Designing a minibinder against a Baekduia soli oxidoreductase

The target is an NAD(P)-dependent oxidoreductase from Baekduia soli, possibly a single domain of it: MGAEAFCHAYVQCFGLDVRIVRPSAVYGLGMNFPIYVRPMVEAAVAGQPVAFASGGPVARDYTHVKDLAGITMALLDGPADADRTFFGATGRDLVSASRVAELVRELVPGADITIADVVGPADRFESGGFRGRLSIDNAREQLGWAPRFGDIRDGLAEYVDSLRAYRAAQA

The starting binder has 70 residues: SKVERREVSVEEALDLIANTGKRVVIIPLADDVRIHVLDDPDGKNVLVFLFPPGSDSDEDIDAILDSFPN

A model of the two together, with the target as the first chain:
């Protein structure tokens, strides 16, 4: 049984107090999405090169895992008549993978990141989900919630710091 | 009181959702079947996470869950 069918069946069939937070392209410590942010940050912190043969123009709403947690907690405390579904997203303009690479190089001087400015077949598959700007208007209006890390530079900085701390604790 | 974290089967998750009487928030991080429940036995609400089977690192799952308060 797939996760989507699981969620839809219970919300629609039983009238239960079930809400869904649909995550965008979530990044941060522990997230294992295989392309762009995680491999760039991990390689940069490790002092290792990383290269992508394609994907530079691919743009997404990159959302920090702590913001995913924040909207989730706001929804848990939300009004009885809150919407059924919210996006765990920044709601801002999409950010290209090339722009992520630029920001990581600024945050980790000496980072050796290359990404080609073309879209390949694998990138279309990875972008088959949500495309375009995501609305968080219902979260603002109903939950009083807005992202802490709406500016992706701030989110990437926190991710670099948290990854460094995590690896130091494992040593 | 401390939030309980446990990995559950799909059948256990469905039973919990049907019987808890609390608000349930589902966070579908992937289309996979690994399900973690964060249940506050003193609270009103339950979180249900759907995780990818990917690398299957319990440390990665714990790091994600630590981003959620309590």
């Amino acid at each position: 049984m797939g996760a989507e069918a699981f969620c839809h069946a219970y919300v629609q069939c039983f009238g239960l107090d079930v809400r869904i937070v649909r995550p965008s392209a979530v990044y941060g410590l522990g997230m294992n999405f295989p392309i762009y942010v995680r491999p760039m940050v991990e390689a940069a912190v490790a002092g290792q090169p990383v290269a992508f043969a394609s994907g530079g123009p691919v743009a997404r709403d990159y959302t920090h895992v702590k913001d995913l947690a924040g909207i989730t907690m706001a929804l848990l405390d939300g009004p009885a008549d809150a919407d059924r579904t919210f996006f765990g997203a920044t709601g801002r303009d999409l950010v290209s993978a090339s722009r992520v690479a630029e920001l990581v190089r600024e945050l980790v001087p000496g980072a050796d990141i290359t990404i080609a400015d073309v879209v390949g077949p694998a990138d279309r598959f990875e972008s088959g989900g949500f495309r375009g700007r995501l609305s968080i208007d219902n979260a603002r209006e109903q939950l009083g919630w807005a992202p802490r890390f709406g500016d992706i530079r701030d989110g990437l900085a926190e991710y670099v710091d948290s990854l460094r701390a995590y690896r130091a604790a494992q040593a | 009181s401390k939030v309980e974290r446990r990995e559950v089967s799909v059948e256990e998750a469905l039973d919990l959702i049907a019987n808890t009487g609390k608000r349930v928030v589902i966070i579908p991080l992937a289309d996979d079947v690994r399900i973690h429940v964060l249940d506050d036995p003193d609270g009103k609400n339950v979180l249900v996470f759907l995780f990818p089977p990917g690398s299957d690192s319990d440390e990665d799952i714990d790091a994600i869950l630590d981003s959620f308060p309590n």

At the site, the binder's first strand pairs with the target strand around Arg19 and Val21. The binder's first helix lies against target Phe6 and Tyr10, while its second helix and tail meet the target's Leu29–Met31 loop segment and Val65–Leu76 helical face. All structures and effects on binding here are computed estimates, untested by experiment. Each mutant is built from and compared with the best design so far, called the parent sequence.

The first mutant, Asp31→Glu, lengthens a loop residue that only grazes target Gly2, Ala3 and Glu4. The prediction flags it as a possible no-op for affinity, and the parent stays. Glu31 hydrogen-bonds to target Ala3, but backbone to backbone, which does not require the longer side chain.

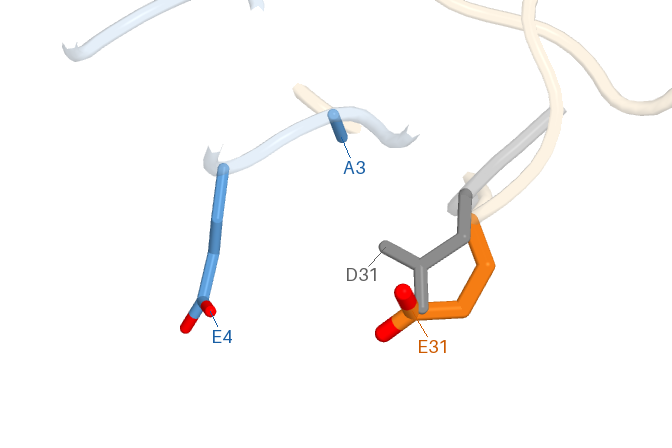
Asp31→Glu beside target Ala3 and Glu4, with the old side chain gray, the new one orange and target residues blue. These views use one predicted model apiece and draw its polar contacts as dashes; some don't hold up in repeat predictions, and the text doesn't count them.

In Val33→Gly/Ser67→Gln, the loop valine brushes target Met1 and the second-helix serine rests on target Val65. The pair seems to enhance predicted affinity and becomes the parent sequence. Gly33 has no stable contact, while Gln67 spans target Val65, Lys66 and Ala69 and hydrogen-bonds to Lys66. Its reach may outweigh the loss of binder Asp60's salt bridge to target Arg38, though neither mutation is tested alone.

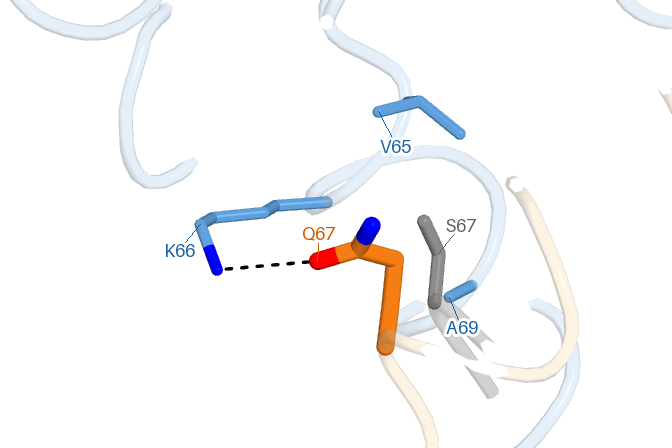
Ser67→Gln with target Val65, Lys66 and Ala69.

Val24→Glu alters a first-strand residue whose backbone pairs with target Asp17 and Arg19. With it, the binder is predicted to grip the target far worse, and no reliable bound arrangement emerges. Beta-branched valine favors an extended backbone, so replacing it may undermine the pairing. A negative charge near target Asp17 could add to the cost.

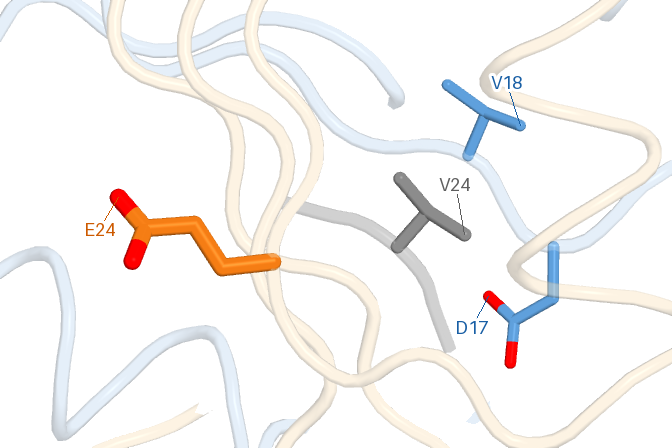
Val24→Glu laid onto the parent's pose, with target Asp17 and Val18.

Asn45→Asp/Ile64→Met changes a loop residue touching target Leu76 and a second-helix residue touching target Met31 and Leu68. In silico, the pair should not appreciably alter affinity, and it is not kept. Asp45 holds the same contact, and Met64 trades target Leu68 for Val65, apparently an even exchange of nonpolar packing.

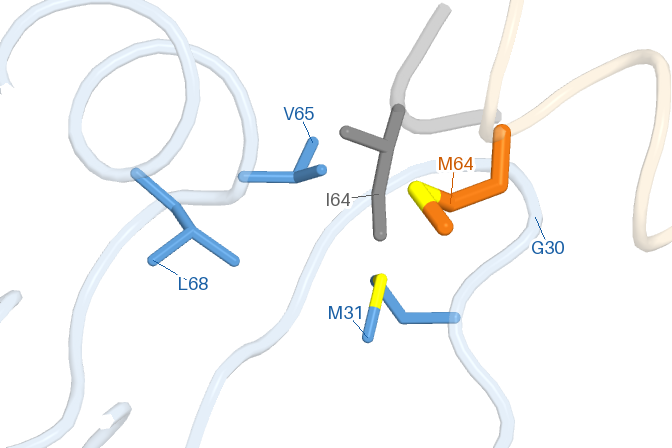
Ile64→Met with target Gly30, Met31, Val65 and Leu68.

Ile17→Leu reshapes a first-helix side chain lying against target Phe6. The computed flag is for little change in affinity, so Ile17 stays. Leucine reaches target Tyr10 as well, but these equally sized hydrophobic residues seem to suit the aromatic patch about equally.

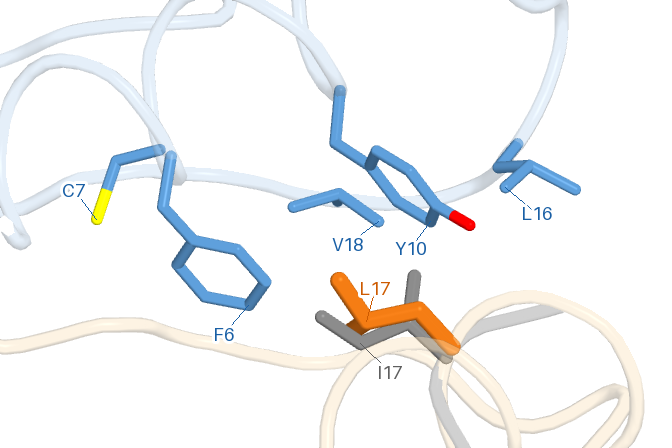
Ile17→Leu with target Phe6, Tyr10 and their neighbors.

Val25→Leu/Ile26→Lys falls in the pairing strand, where Val25 touches target Leu75 and Leu76, and Ile26 touches target Cys7 and Val18. The pair seems to diminish modeled affinity. Leu25 adds target Thr72, and Lys26 keeps the backbone bonds while shifting from target Cys7 to Ile20. Binder Ile17 loses target Phe6. Placing a charge among nonpolar residues is a plausible cause, although both mutations also remove beta branching.

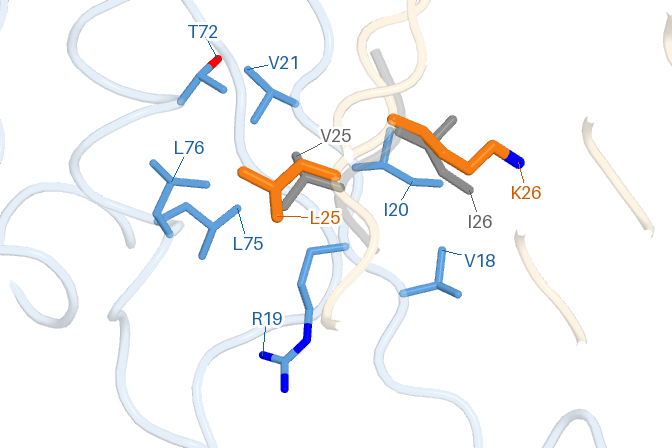
Val25→Leu/Ile26→Lys with target Val18 to Val21, Thr72, Leu75 and Leu76.

Arg23→Leu/Val24→Leu/Gln67→Leu replaces the pairing valine, the glutamine bonded to target Lys66, and a well-connected loop arginine. Although close to the like-charged target Arg19, Arg23 forms a salt bridge with target Asp17 and hydrogen-bonds to the backbone of target Leu75, Gly78 and Pro79. With these leucines, the binder is expected to grip far worse. It has no dependable pose to inspect, but leucine side chains cannot supply any of those polar bonds.

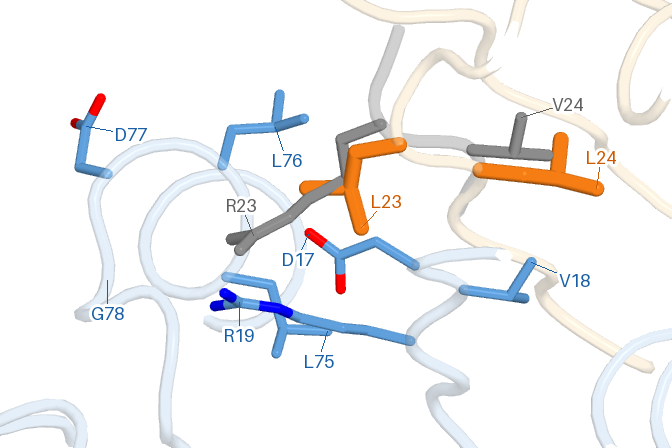
Arg23→Leu/Val24→Leu with target Asp17 to Arg19 and Leu75 to Gly78.

Arg23→Phe/Ile26→Arg changes that same arginine and the isoleucine against target Cys7 and Val18. In silico, this should lower affinity sharply, and the binder cannot be placed with confidence. The mismatch may be twofold, with an aromatic ring at a polar site and a charge at a nonpolar one.

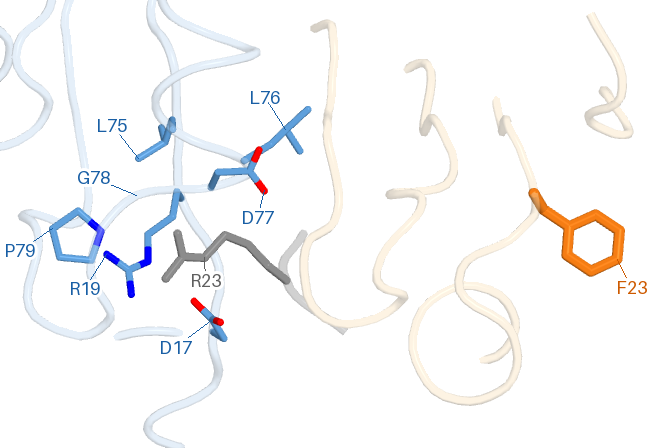
Arg23→Phe laid onto the parent's pose, with target Asp17, Arg19 and Leu75 to Pro79.

Arg23→Tyr/Val24→Trp/Leu47→His alters the salt-bridging arginine, the pairing valine and a third-strand leucine resting on target Leu76. The prediction flags a possible large loss of affinity. No trustworthy pose shows which mutation matters most, though tyrosine lacks arginine's charge and tryptophan may crowd the strand.

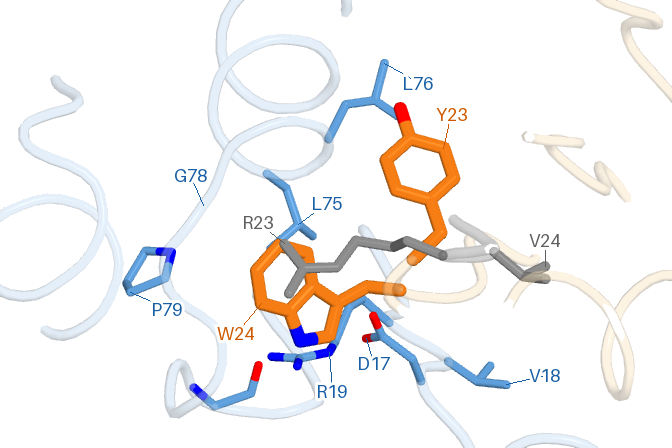
Arg23→Tyr/Val24→Trp laid onto the parent's pose, near target Asp17, Val18, Arg19 and Leu76.

In Val25→Gln/Ile27→Trp/Lys44→His, the valine contacts target Leu75 and Leu76, the strand isoleucine contacts target Pro23 and Leu68, and the loop lysine has no lasting partner. The combination seems to diminish predicted affinity greatly, leaving the pose uncertain. A polar amide and a bulky ring probably fit poorly where compact hydrophobic side chains sit.

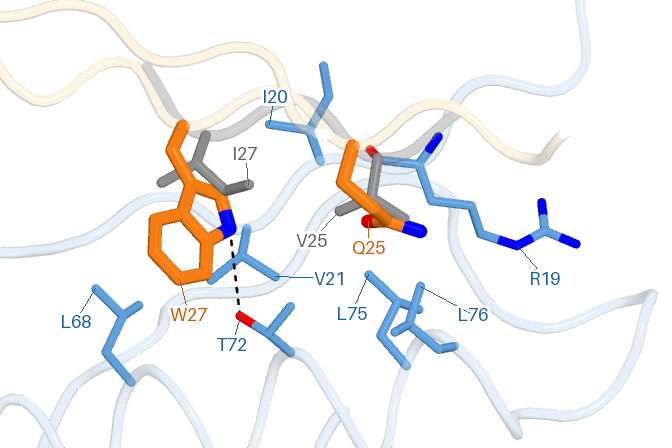
Val25→Gln/Ile27→Trp with target Arg19 to Val21, Leu68, Thr72, Leu75 and Leu76.

Asp32→Glu extends a loop residue that just skims target Gly2. With it, the modeled binder grips the target better, and this mutant becomes the parent sequence. Glu32 lies against target Met1 and hydrogen-bonds to its backbone, while binder Ser55 gains a backbone hydrogen bond to target Asn32. Since the charge is unchanged, extra reach is the likely benefit.

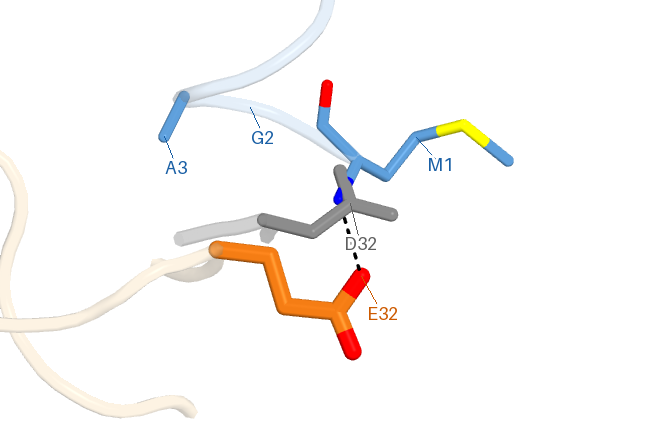
Asp32→Glu with target Met1, Gly2 and Ala3.

Leu14→Trp/Leu29→Phe/Asp31→Glu changes a first-helix leucine on target Phe6, a loop leucine on target Pro23, and an aspartate now backbone-bonded to target Ala3. In silico, this should raise affinity, and all three mutations enter the parent sequence. Trp14 moves to target Tyr10, Glu31 touches target Gly2, and Phe29 nestles among target Pro23, Val26, Met31 and Leu68. Filling that hydrophobic patch is an attractive explanation, but Phe29's share is not isolated.

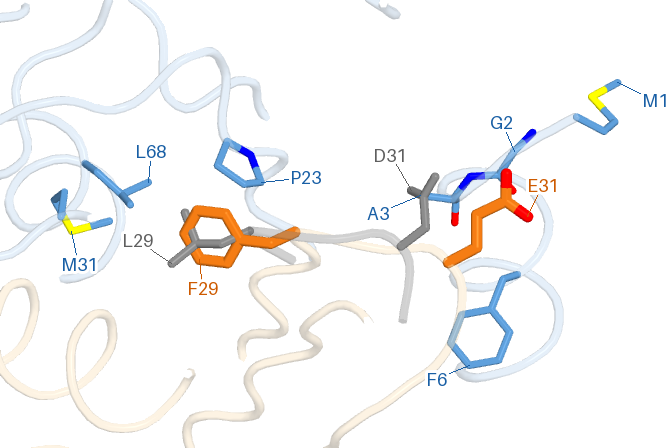
Leu29→Phe/Asp31→Glu near target Gly2, Ala3, Pro23, Met31 and Leu68.

Val10→Lys/Asp40→Gln replaces a first-helix valine, now without a persistent contact, and a loop aspartate against target Leu76. The computed flag is for a possible loss of affinity. Lys10 reaches target Met1, but Gln40 nearly lets go of target Leu76, and binder Glu59 and Asp60 lose contacts with target Asn32 and Met31, respectively. Other packing is gained, so the contacts give no clear explanation.

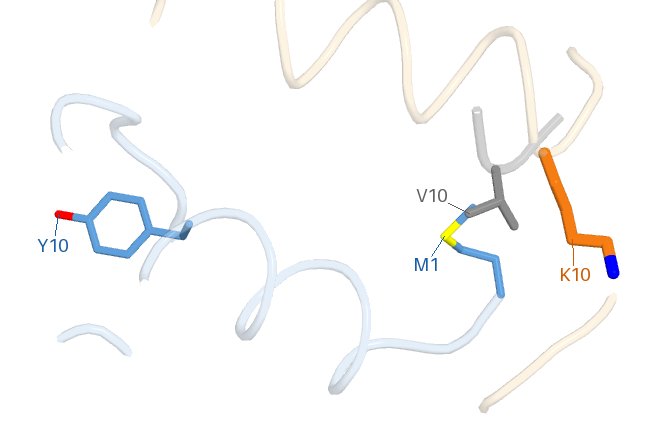
Val10→Lys with target Met1 and Tyr10.

Trp14→Glu/Pro28→Leu removes the ring on target Tyr10 and a first-strand proline on target Ile20 and Pro23. The pair seems to leave predicted affinity intact and is not carried forward. Glu14 touches target Phe6 and Tyr10. Leu28, which has the amide hydrogen proline lacks, adds a backbone bond to target Val21, perhaps offset by binder Phe29 losing target Met31.

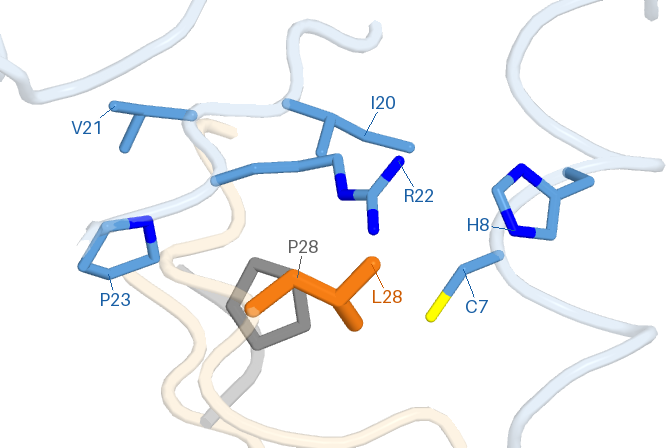
Pro28→Leu with target Cys7, His8 and Ile20 to Pro23.

Pro28→Leu/Ala30→Ser/Glu31→Pro changes the same proline, a loop alanine grazing target Ala3, and the glutamate on target Gly2. With these, the binder is predicted to grip about the same, and the parent stays. Leu28 again bonds to target Val21 as binder Phe29 loses target Met31, suggesting the same trade. Ser30 and Pro31 make little or no contact.

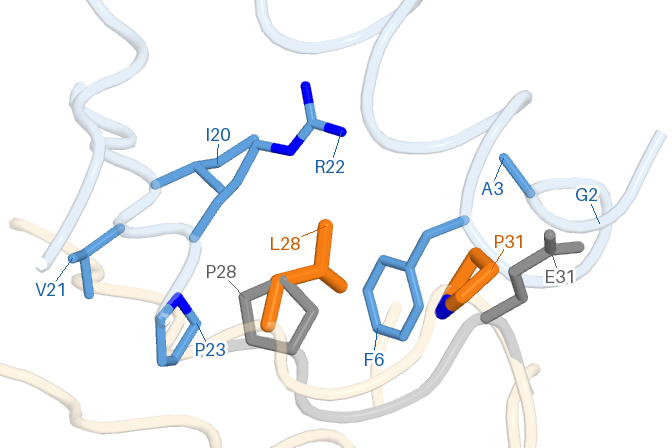
Pro28→Leu/Glu31→Pro with target Gly2, Ala3, Phe6 and Ile20 to Pro23.

Val25→Glu changes only the strand valine against target Leu75 and Leu76. In silico, it should lower affinity greatly. Glu25 touches target Thr72 and Leu75 and hydrogen-bonds to the backbone of target Leu76, but binder Leu47 loses its packing there. New polar contacts, including a salt bridge from binder Lys44 to target Asp77, probably cannot repay burying a charge and losing a good strand former.

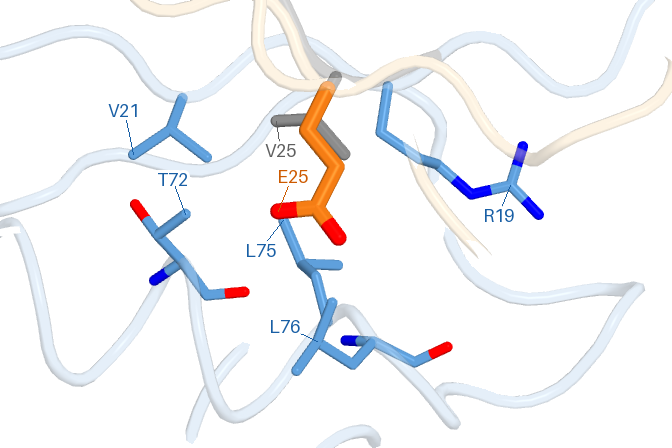
Val25→Glu with target Arg19, Val21, Thr72, Leu75 and Leu76.

The best design overall carries Leu14→Trp/Leu29→Phe/Asp31→Glu/Asp32→Glu/Val33→Gly/Ser67→Gln. It has a confidently modeled interface and is predicted to bind far better than the start: SKVERREVSVEEAWDLIANTGKRVVIIPFAEEGRIHVLDDPDGKNVLVFLFPPGSDSDEDIDAILDQFPN

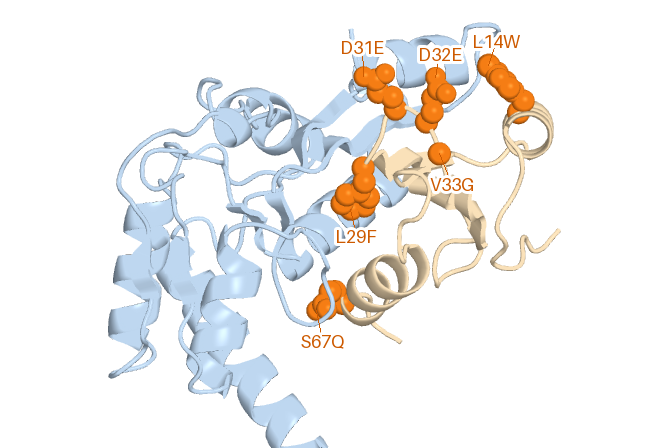
The final complex, with the target pale blue, the binder pale orange and side chains that differ from the start as orange spheres.

The predictions favor a binder whose residues 24 to 28 lie along the target's strand, with beta-branched hydrophobic side chains at 24 to 27. The evidence is most direct at 24 and 25, where glutamate alone is very costly. They also favor arginine at binder position 23 to bridge target Asp17 and the backbone around target Gly78, although its replacements all come with other mutations.

Around this core, the favored binder has phenylalanine at 29 in the patch by target Pro23 and Met31, glutamine at 67 reaching target Lys66, and nonpolar residues at 47, 64 and 68 on the target's helical face. Glutamate at 32 is the one predicted gain isolated to a single mutation, though its packing on target Met1 does not persist. Binder positions 14, 17, 28 and 31 appear more tolerant. The predictions argue against charged, polar or bulky substitutions at 24 to 27, and against giving up Arg23 for an aliphatic or aromatic residue.